# Substitutions in a nanobody against a BlaI/MecI/CopY family regulator

The target is a BlaI/MecI/CopY family transcriptional regulator from Bacillota.

Target sequence: MKFPETERKVMEAIWDDGIVDENGEITAKRLSDYLSQKYGWTNATSYVYFRRLLEKGAIARRYPNYTIKALIKKEDLIKPIIDSLITDTCKGSVIKLFCAFLDNDNLTQKDIDVMKDLLGDYKPKAKNKKHKKETEK

Starting nanobody (both chains are numbered sequentially): QVQLVESGGGLVQAGGSLRLSCTASGRTFSIYSMAWFRQAPGKEREFLATVRWSDGSTYYMDSVKGRFTISRDKGKNTVYLQMDSLKPEDTAVYYCTASLSFDDNEPYWGQGTQVTVSS

Folding the sequences together gives this model.
């Protein structure tokens, strides 16, 4: 599913900005007011984006208070992008993508320490283990 | 996973001030934002303010804008809510939340701290 930048900004506000309740819900009015303050959009503009996201199935509206909830997760948006970069740009090489990422002048030692921590706990997916076992005869 | 512990609640007279604190522990390196909610008896939880962890930018509901100030100390993994000019209608349980980068869509919640404003 592909989103214009403006619709992606709406989804990011719902996912990341800490404005939804314990059920992941926020009223359309409060979301519109928040986006108006953050991005300078009119409320009418925000409701256009809500309608487009509703039509795409990215959010749901719950009655009677017109409460919005995200139906898609962040990884549903990000994973296809990453898969496309690996497949098309990196010719199937995850290592090539990772090396390109490490070639980033803005990485701090704190960033590297966090990355090492994440990698230390990570296990390859079962498909990779099955494929590796079949080829290691 | 992140655990959140609120503190600083209590009883205060109308017009007074309180400062709430919320300290995060666990996988705190992925915190994107932290926020405050409150819930008065018989009412729904109400969003109050949020702060982005990276740059400290803030957003406030109109009902508390100018009276409440959210801030953060990244070194202590702590978010604060300075509440000034308190009114009896501010009486509620105050909850801290944290939204993490690249995790699920729902934030983590603390257990809450009671604030009571007497007239």
């Amino acid at each position: 599913m592909k989103f214009p930048e403006t619709e992606r900004k709406v989804m990011e506000a719902i996912w990341d900005d800490g404005i939804v309740d314990e059920n992941g819900e926020i009223t359309a009015k409060r979301l519109s007011d928040y986006l108006s303050q953050k991005y300078g959009w009119t409320n009418a503009t925000s409701y256009v984006y809500f309608r487009r996201l509703l039509e795409k199935g990215a959010i749901a509206r719950r009655y009677p208070n017109y409460t919005i909830k995200a139906l898609i997760k962040k990884e549903d948006l990000i994973k296809p992008i990453i898969d496309s970069l690996i497949t098309d740009t990196c010719k199937g090489s995850v290592i090539k993508l990772f090396c390109a990422f490490l070639d980033n002048d803005n990485l701090t030692q704190k960033d590297i320490d966090v990355m090492k921590d994440l990698l230390g706990d990570y296990k390859p997916k079962a498909k990779n283990k099955k494929h590796k076992k079949e080829t290691e005869k | 996973q992140v655990q959140l512990v609120e503190s600083g609640g209590g009883l205060v007279q109308a017009g007074g001030s309180l400062r709430l604190s919320c300290t995060a522990s666990g996988r705190t390196f992925s915190i994107y934002s932290m926020a405050w909610f409150r819930q008065a008896p018989g009412k729904e939880r109400e969003f109050l303010a949020t702060v982005r962890w990276s740059d400290g930018s803030t957003y406030y509901m109109d009902s508390v804008k100018g009276r409440f100030t959210i801030s953060r100390d990244k070194g202590k993994n702590t978010v604060y809510l300075q509440m000034d000019s308190l009114k009896p209608e501010d009486t509620a349980v105050y909850y801290c939340t944290a939204s993490l980068s690249f995790d699920d869509n729902e934030p983590y919640w603390g257990q809450g701290t009671q604030v009571t404003v007497s007239s």

All structures and outcomes here are unverified predictions from a computer model, not measurements.

## Ser33→Lys

With Ser33→Lys in CDR1, predicted binding is weaker than for the starting design. Neither version settles into a reliable position on the target, so contacts cannot explain the difference. Ser33 stays.

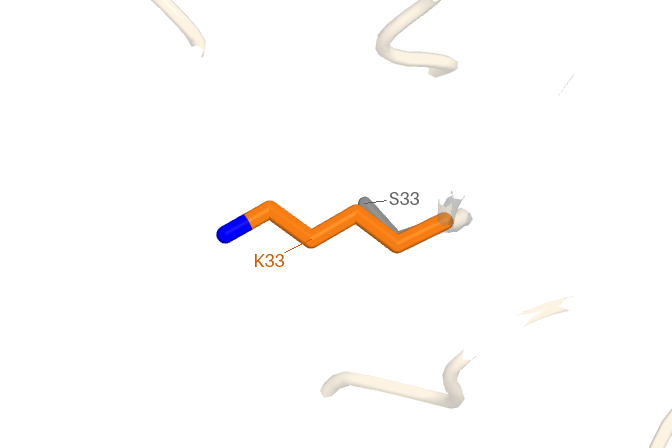
Ser33→Lys, with the old binder laid onto the new pose, the old side chain gray and the new one orange; target residues, blue in these close-ups, are too distant to be drawn. Each close-up shows one of several predicted models, with close polar atoms joined by dashes; the description keeps to bonds found in a majority of the models.

## Pro107→Lys

The binder is changed by Pro107→Lys in CDR3, and what follows is enhanced predicted binding. The proline version has no well-defined placement, whereas Lys107 hydrogen-bonds to the backbone of target Gly18 and Val20 and rests against Gly18. These lie in an exposed loop running from Asp17 to Glu22. Lysine's flexible chain and terminal amine, which proline lacks, plausibly suit that loop's backbone carbonyls. This candidate becomes the best design so far.

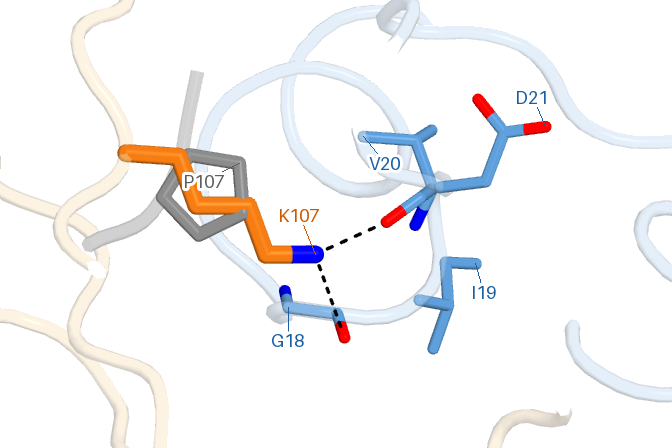
Pro107→Lys beside target Gly18, Ile19, Val20 and Asp21.

## Tyr59→Arg

Tyr59→Arg in CDR2 produces much weaker modelled binding than the best design so far. Tyr59 lies against Tyr34 and Gln37 on a target helix, and with arginine the binder has no dependable placement. The helix probably favors a broad aromatic face over a flexible, charged chain. Tyr59 is retained.

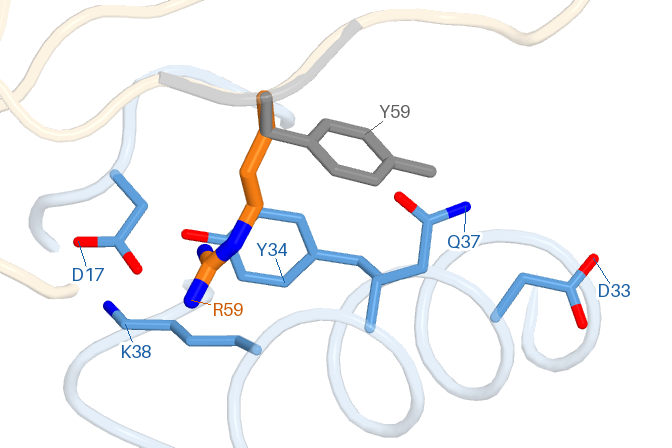
Tyr59→Arg laid onto the earlier pose, near target Tyr34, Gln37 and Lys38.

## Asp104→Glu and Lys107→Arg

Together, the CDR3 substitutions Asp104→Glu and Lys107→Arg appear highly detrimental to predicted binding. Beforehand, Asp104 sits near the like-charged target Glu75 and Lys107 bonds to the loop backbone; afterwards, the model cannot place the binder reliably. Both substitutions conserve charge while adding size, so geometry may matter, but neither can be blamed individually. Both are dropped.

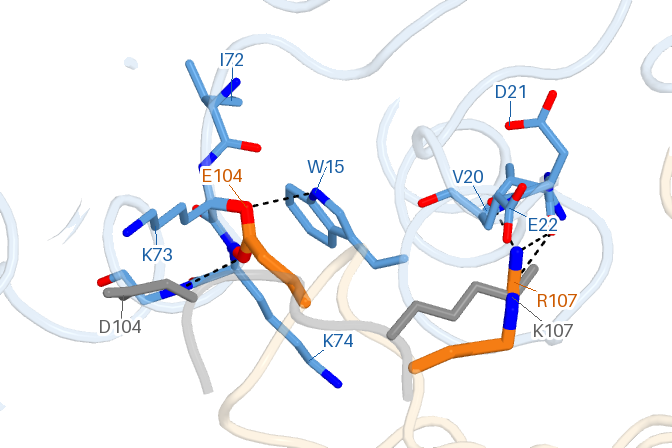
Asp104→Glu and Lys107→Arg, with target residues including Val20, Asp21, Lys73 and Glu75.

## Ala35→Leu and Thr50→Ile

With Ala35→Leu in CDR1 and Thr50→Ile in CDR2, expected binding goes down sharply. Ala35 fits against target Gly18, and Thr50 hydrogen-bonds to the backbone of target Asp17. The candidate has no convincing bound arrangement. Leucine may crowd the loop, and isoleucine lacks threonine's hydroxyl, but the pair does not separate these effects. Neither is kept.

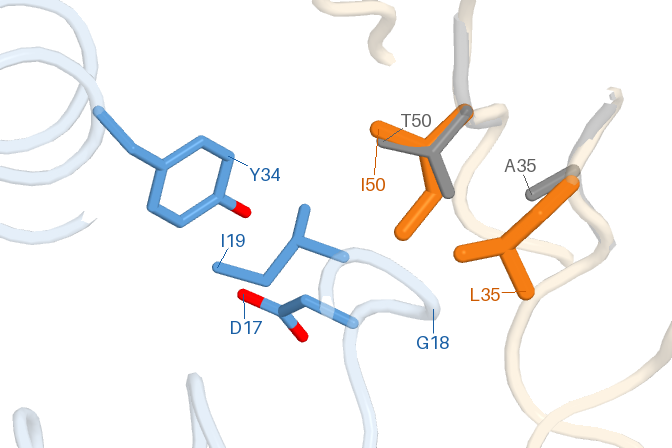
Ala35→Leu and Thr50→Ile laid onto the earlier pose, near target Asp17, Gly18, Ile19 and Tyr34.

## Ser33→Asp

With Ser33→Asp in place, predicted binding is far weaker than for the best design so far. In that design, Ser33 hydrogen-bonds to the backbone of target Asp16 and touches Asp17. With aspartate, which would bring a negative charge to this acidic pair, the placement becomes uncertain. Since lysine also fared worse in the starting design, the position seems to prefer something small and neutral. Ser33 stays.

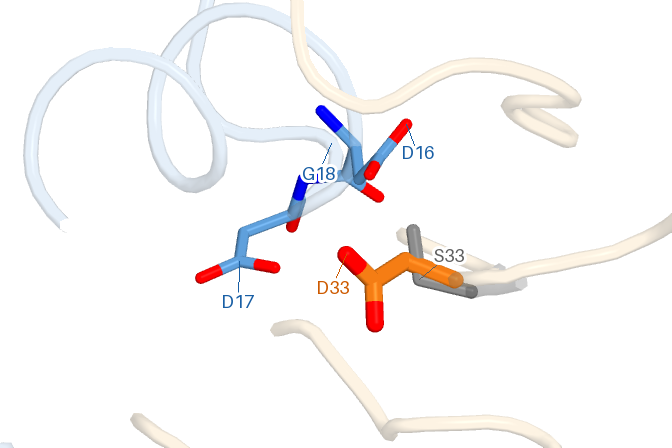
Ser33→Asp laid onto the earlier pose, beside target Asp16, Asp17 and Gly18.

## Lys107→Tyr

The binder is changed by Lys107→Tyr, and predicted binding is impaired. Lysine's hydrogen bonds to target Gly18 and Val20 give way to a complex the model cannot resolve with confidence. Tyrosine can donate a hydrogen bond, but its rigid, uncharged side chain is probably a poor substitute for a flexible amine. Lys107 is retained.

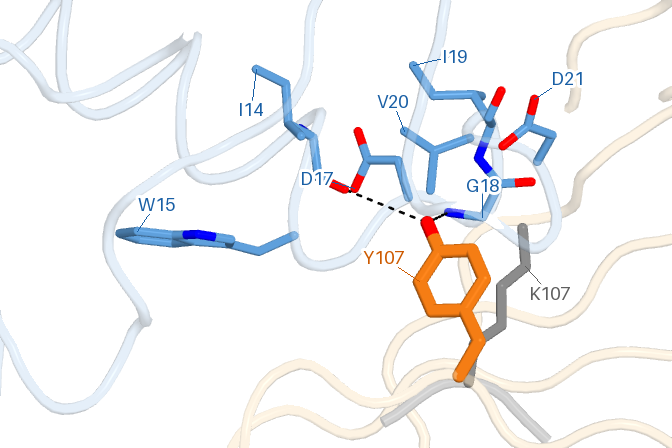
Lys107→Tyr, with target residues including Trp15, Gly18 and Val20.

## Asp104→Glu and Lys107→Asp

Asp104→Glu with Lys107→Asp produces much weaker computed binding, and no reliable placement. Aspartate cannot replace lysine as a donor to the backbone of target Gly18 and Val20, while glutamate keeps a negative charge at a position close to target Glu75. Either could contribute, since Asp104→Glu has no test on its own. Both are discarded.

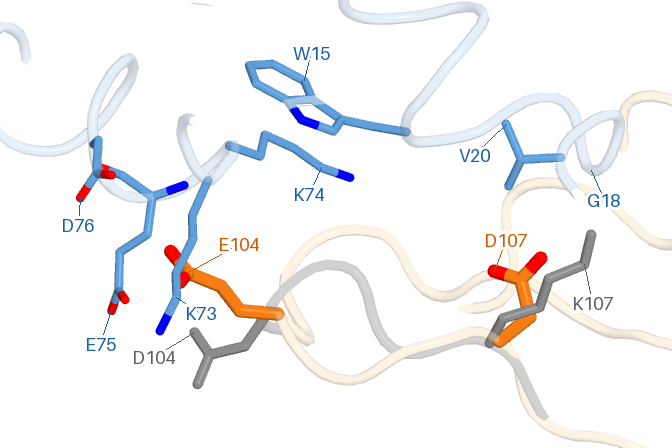
Asp104→Glu and Lys107→Asp laid onto the earlier pose, with target residues including Gly18, Val20, Lys74 and Glu75.

## Thr50→Leu

Thr50→Leu appears strongly detrimental to predicted binding. Threonine's hydrogen bond to the backbone of target Asp17 is replaced by no clear binding arrangement at all. This single substitution shows that position 50 is sensitive even with the binder's Ala35 intact, probably because it needs a compact side chain with a hydroxyl. Thr50 stays.

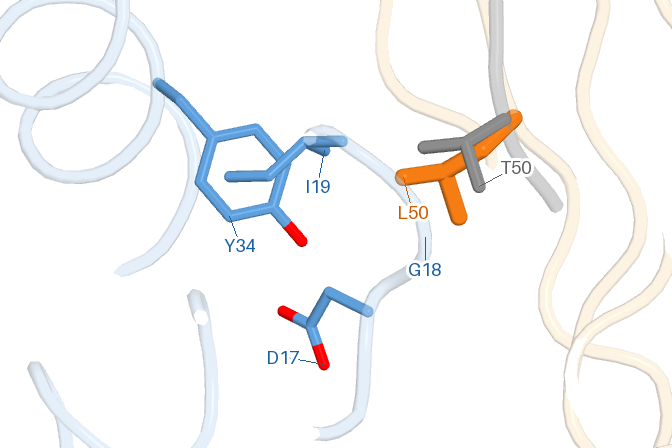
Thr50→Leu near target Asp17, Gly18, Ile19 and Tyr34.

## Tyr32→Ala

With Tyr32→Ala in CDR1, expected binding goes up substantially. Both residues rest against target Asp16, so the contacts do not explain the gain. Removing the large ring may let CDR1 settle more comfortably against the end of that helix. Ala32 joins Lys107 in the best design so far.

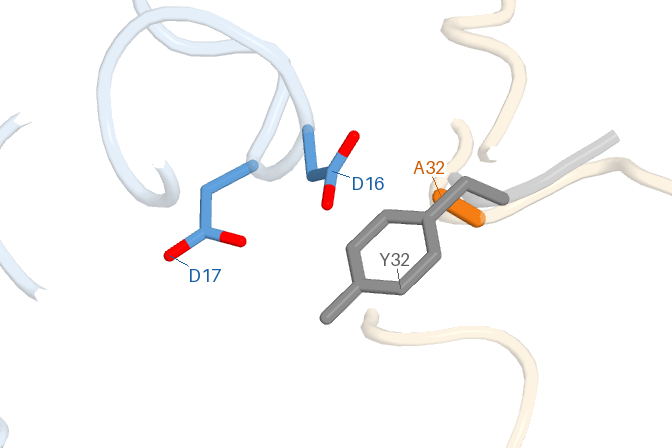
Tyr32→Ala beside target Asp16 and Asp17.

## Ala32→Pro

With Ala32→Pro in place, predicted binding is far weaker than for the best design so far. Proline still touches target Asp16, but contacts shift elsewhere. The binder's Phe29 leaves target Val114, and the backbone of its Ser101 loses a hydrogen bond to target Lys74. In exchange, its Phe102 meets target Ile78 and its Asp104 forms a salt bridge with target Lys73. Proline's constrained backbone may reshape CDR1 at a cost these gains do not cover. Ala32 is retained.

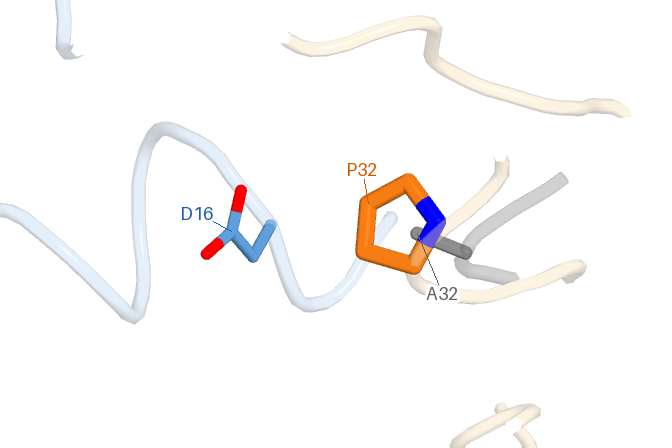
Ala32→Pro beside target Asp16.

## Thr58→Arg

The binder is changed by Thr58→Arg in CDR2, with essentially no net effect on predicted binding. Both side chains only graze target Gln37, suggesting a peripheral position where added length and charge find no partner. The substitution is not carried forward.

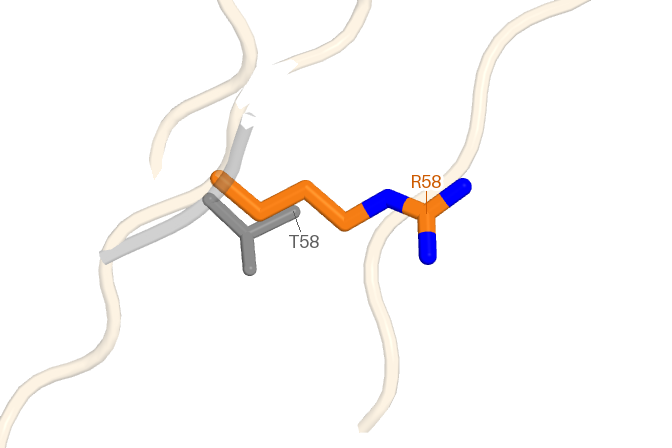
Thr58→Arg, with no target residue close enough to be drawn.

## Arg52→Glu

Arg52→Glu in CDR2 produces much weaker modelled binding. Arg52 forms a salt bridge with target Asp17 while lying near the like-charged Lys38. Glutamate reverses this, pairing with Lys38 and facing repulsion from Asp17. Elsewhere, the binder's Arg45, Tyr59 and Tyr60 gain contacts with target Glu22, Lys38 and Gln37 respectively, and its Phe47 leaves target Arg30. A negative charge beside Asp17 seems to cost more than these additions return. Arg52 stays.

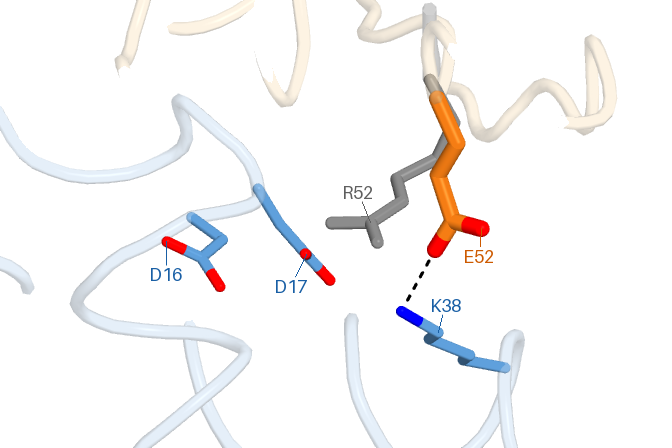
Arg52→Glu among target Asp16, Asp17 and Lys38.

## Lys107→Phe

Lys107→Phe appears highly detrimental to predicted binding. The ring lies against target Val20, but the hydrogen bonds to the backbone of Gly18 and Val20 disappear, as does the bond from binder Ser101 to target Lys74. New contacts from binder Arg45 to target Glu22 and from binder Phe102 to target Ile78 do not compensate. As with tyrosine, the likely lesson is that a ring cannot do the amine's job. Lys107 is retained.

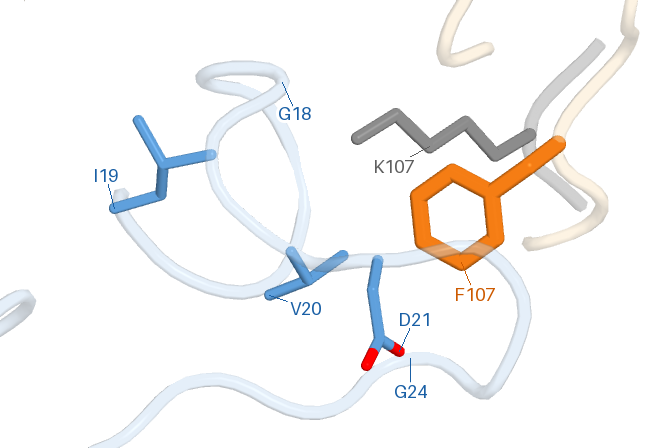
Lys107→Phe, with target residues including Gly18, Ile19, Val20 and Asp21.

## Tyr59→Asp and Ser101→Thr

With Tyr59→Asp in CDR2 and Ser101→Thr in CDR3, expected binding goes down sharply. Asp59 still touches target Tyr34 and forms a salt bridge with Lys38, but it gives up Gln37 and lies near the like-charged Asp17. Thr101 only brushes target Lys74, without serine's backbone hydrogen bond. The binder's Arg45 and Phe102 again reach target Glu22 and Ile78, while its Phe47 leaves target Arg30. The result fits an aromatic preference at position 59, though Thr101 may share responsibility. Neither substitution is kept.

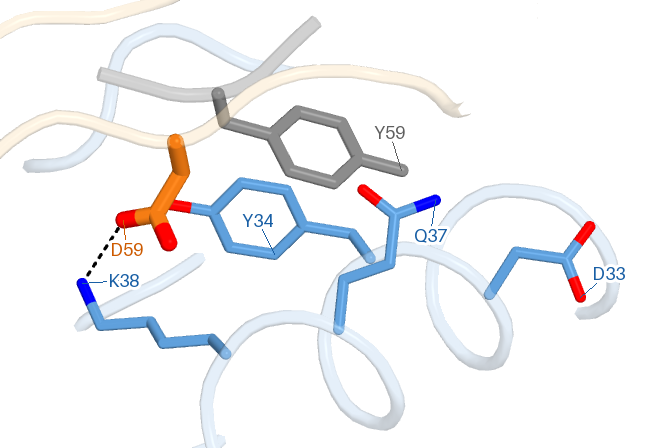
Tyr59→Asp near target Asp33, Tyr34, Gln37 and Lys38.

## Thr50→Arg

With Thr50→Arg in place, predicted binding is far weaker than for the best design so far. Threonine bonds to the backbone of target Asp17, whereas the arginine candidate cannot be placed with confidence, despite a charge that complements aspartate. Alongside the leucine result, this suggests a tight site where size and hydrogen-bond geometry outweigh charge. Thr50 stays.

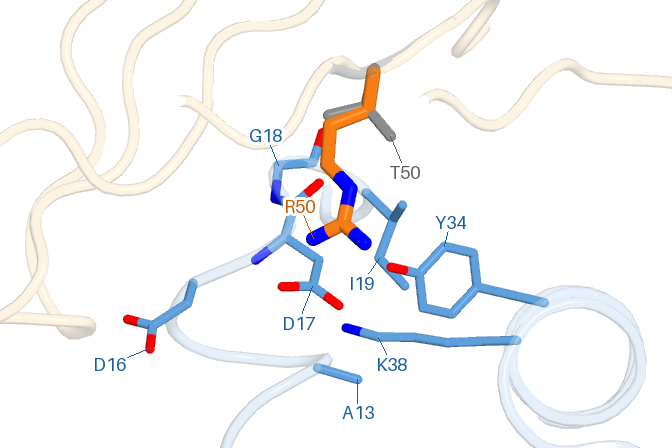
Thr50→Arg laid onto the earlier pose, with target residues including Asp16, Asp17, Gly18 and Tyr34.

## Arg52→Ile and Ser101→Gly

The binder is changed by Arg52→Ile and Ser101→Gly, and what follows is enhanced predicted binding. Ile52 rests against target Asp17, giving up arginine's salt bridge but also its unfavorable proximity to target Lys38. Gly101 lightly touches target Asp16 and Lys74, without the earlier backbone hydrogen bond. A neutral residue may suit the space between opposite charges, and glycine may let CDR3 relax, but neither can be credited alone.

The binder's Tyr59 and Tyr60 gain contacts with target Lys38 and Gln37, and its Phe47 leaves target Arg30. The same shifts accompany Arg52→Glu, so they do not by themselves explain the improvement. Both substitutions are carried forward.

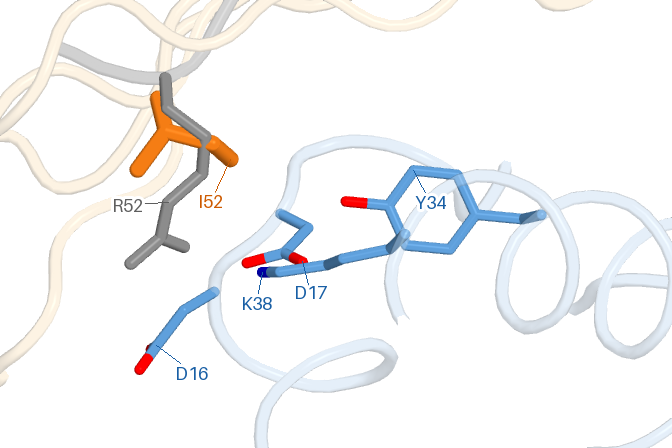
Arg52→Ile among target Asp16, Asp17, Tyr34 and Lys38.

## The resulting design

The best design overall carries Tyr32→Ala, Arg52→Ile, Ser101→Gly and Pro107→Lys. It is predicted to bind far better than the starting nanobody, although its modelled interface is only moderately certain.

Final sequence: QVQLVESGGGLVQAGGSLRLSCTASGRTFSIASMAWFRQAPGKEREFLATVIWSDGSTYYMDSVKGRFTISRDKGKNTVYLQMDSLKPEDTAVYYCTASLGFDDNEKYWGQGTQVTVSS

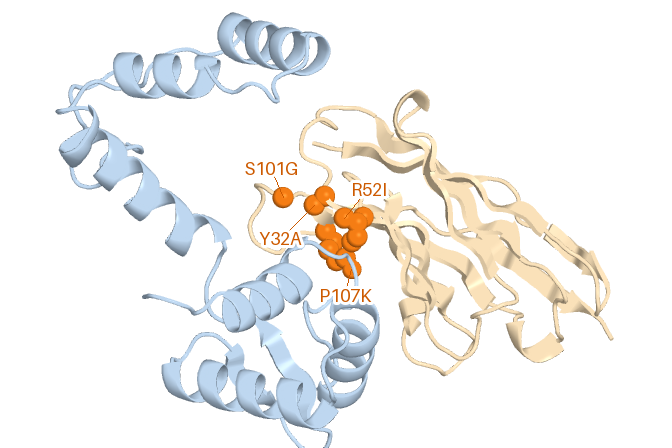
The whole final complex, with the target pale blue, the binder pale orange and the side chains that differ from the start as orange spheres.

## What this target wants from a binder

The predictions favor a binder that grips the backbone of the target's Asp16–Val20 stretch. That means small hydroxyl-bearing residues at binder positions 33 and 50, and lysine at 107 to reach target Gly18 and Val20. Alanine is preferred to tyrosine or proline at 32, and the binder's Ala35, though never varied alone, fits closely against the loop. The untested framework residues Phe37, Arg45, Phe47 and Trp109 cover target Ile19 through Glu22.

On the neighboring helix, the predictions favor the binder's Tyr59 against target Tyr34, Gln37 and Lys38, with binder Tyr60 adding a backbone hydrogen bond to Gln37. Neutral isoleucine at 52 is favored in combination with glycine at 101. Further contacts join binder Phe29 to target Val114 and Leu118, binder Met61 to target Arg30, and binder Asp104 to target Lys73.

The modelled outcomes argue against acidic side chains near target Asp16 and Asp17, larger residues at binder position 50, aromatic rings at 107 and charged replacements for Tyr59. Several candidates gain a salt bridge and still fare much worse, so the predictions favor preserving close fit and hydrogen bonds to the target loop over adding charge pairs.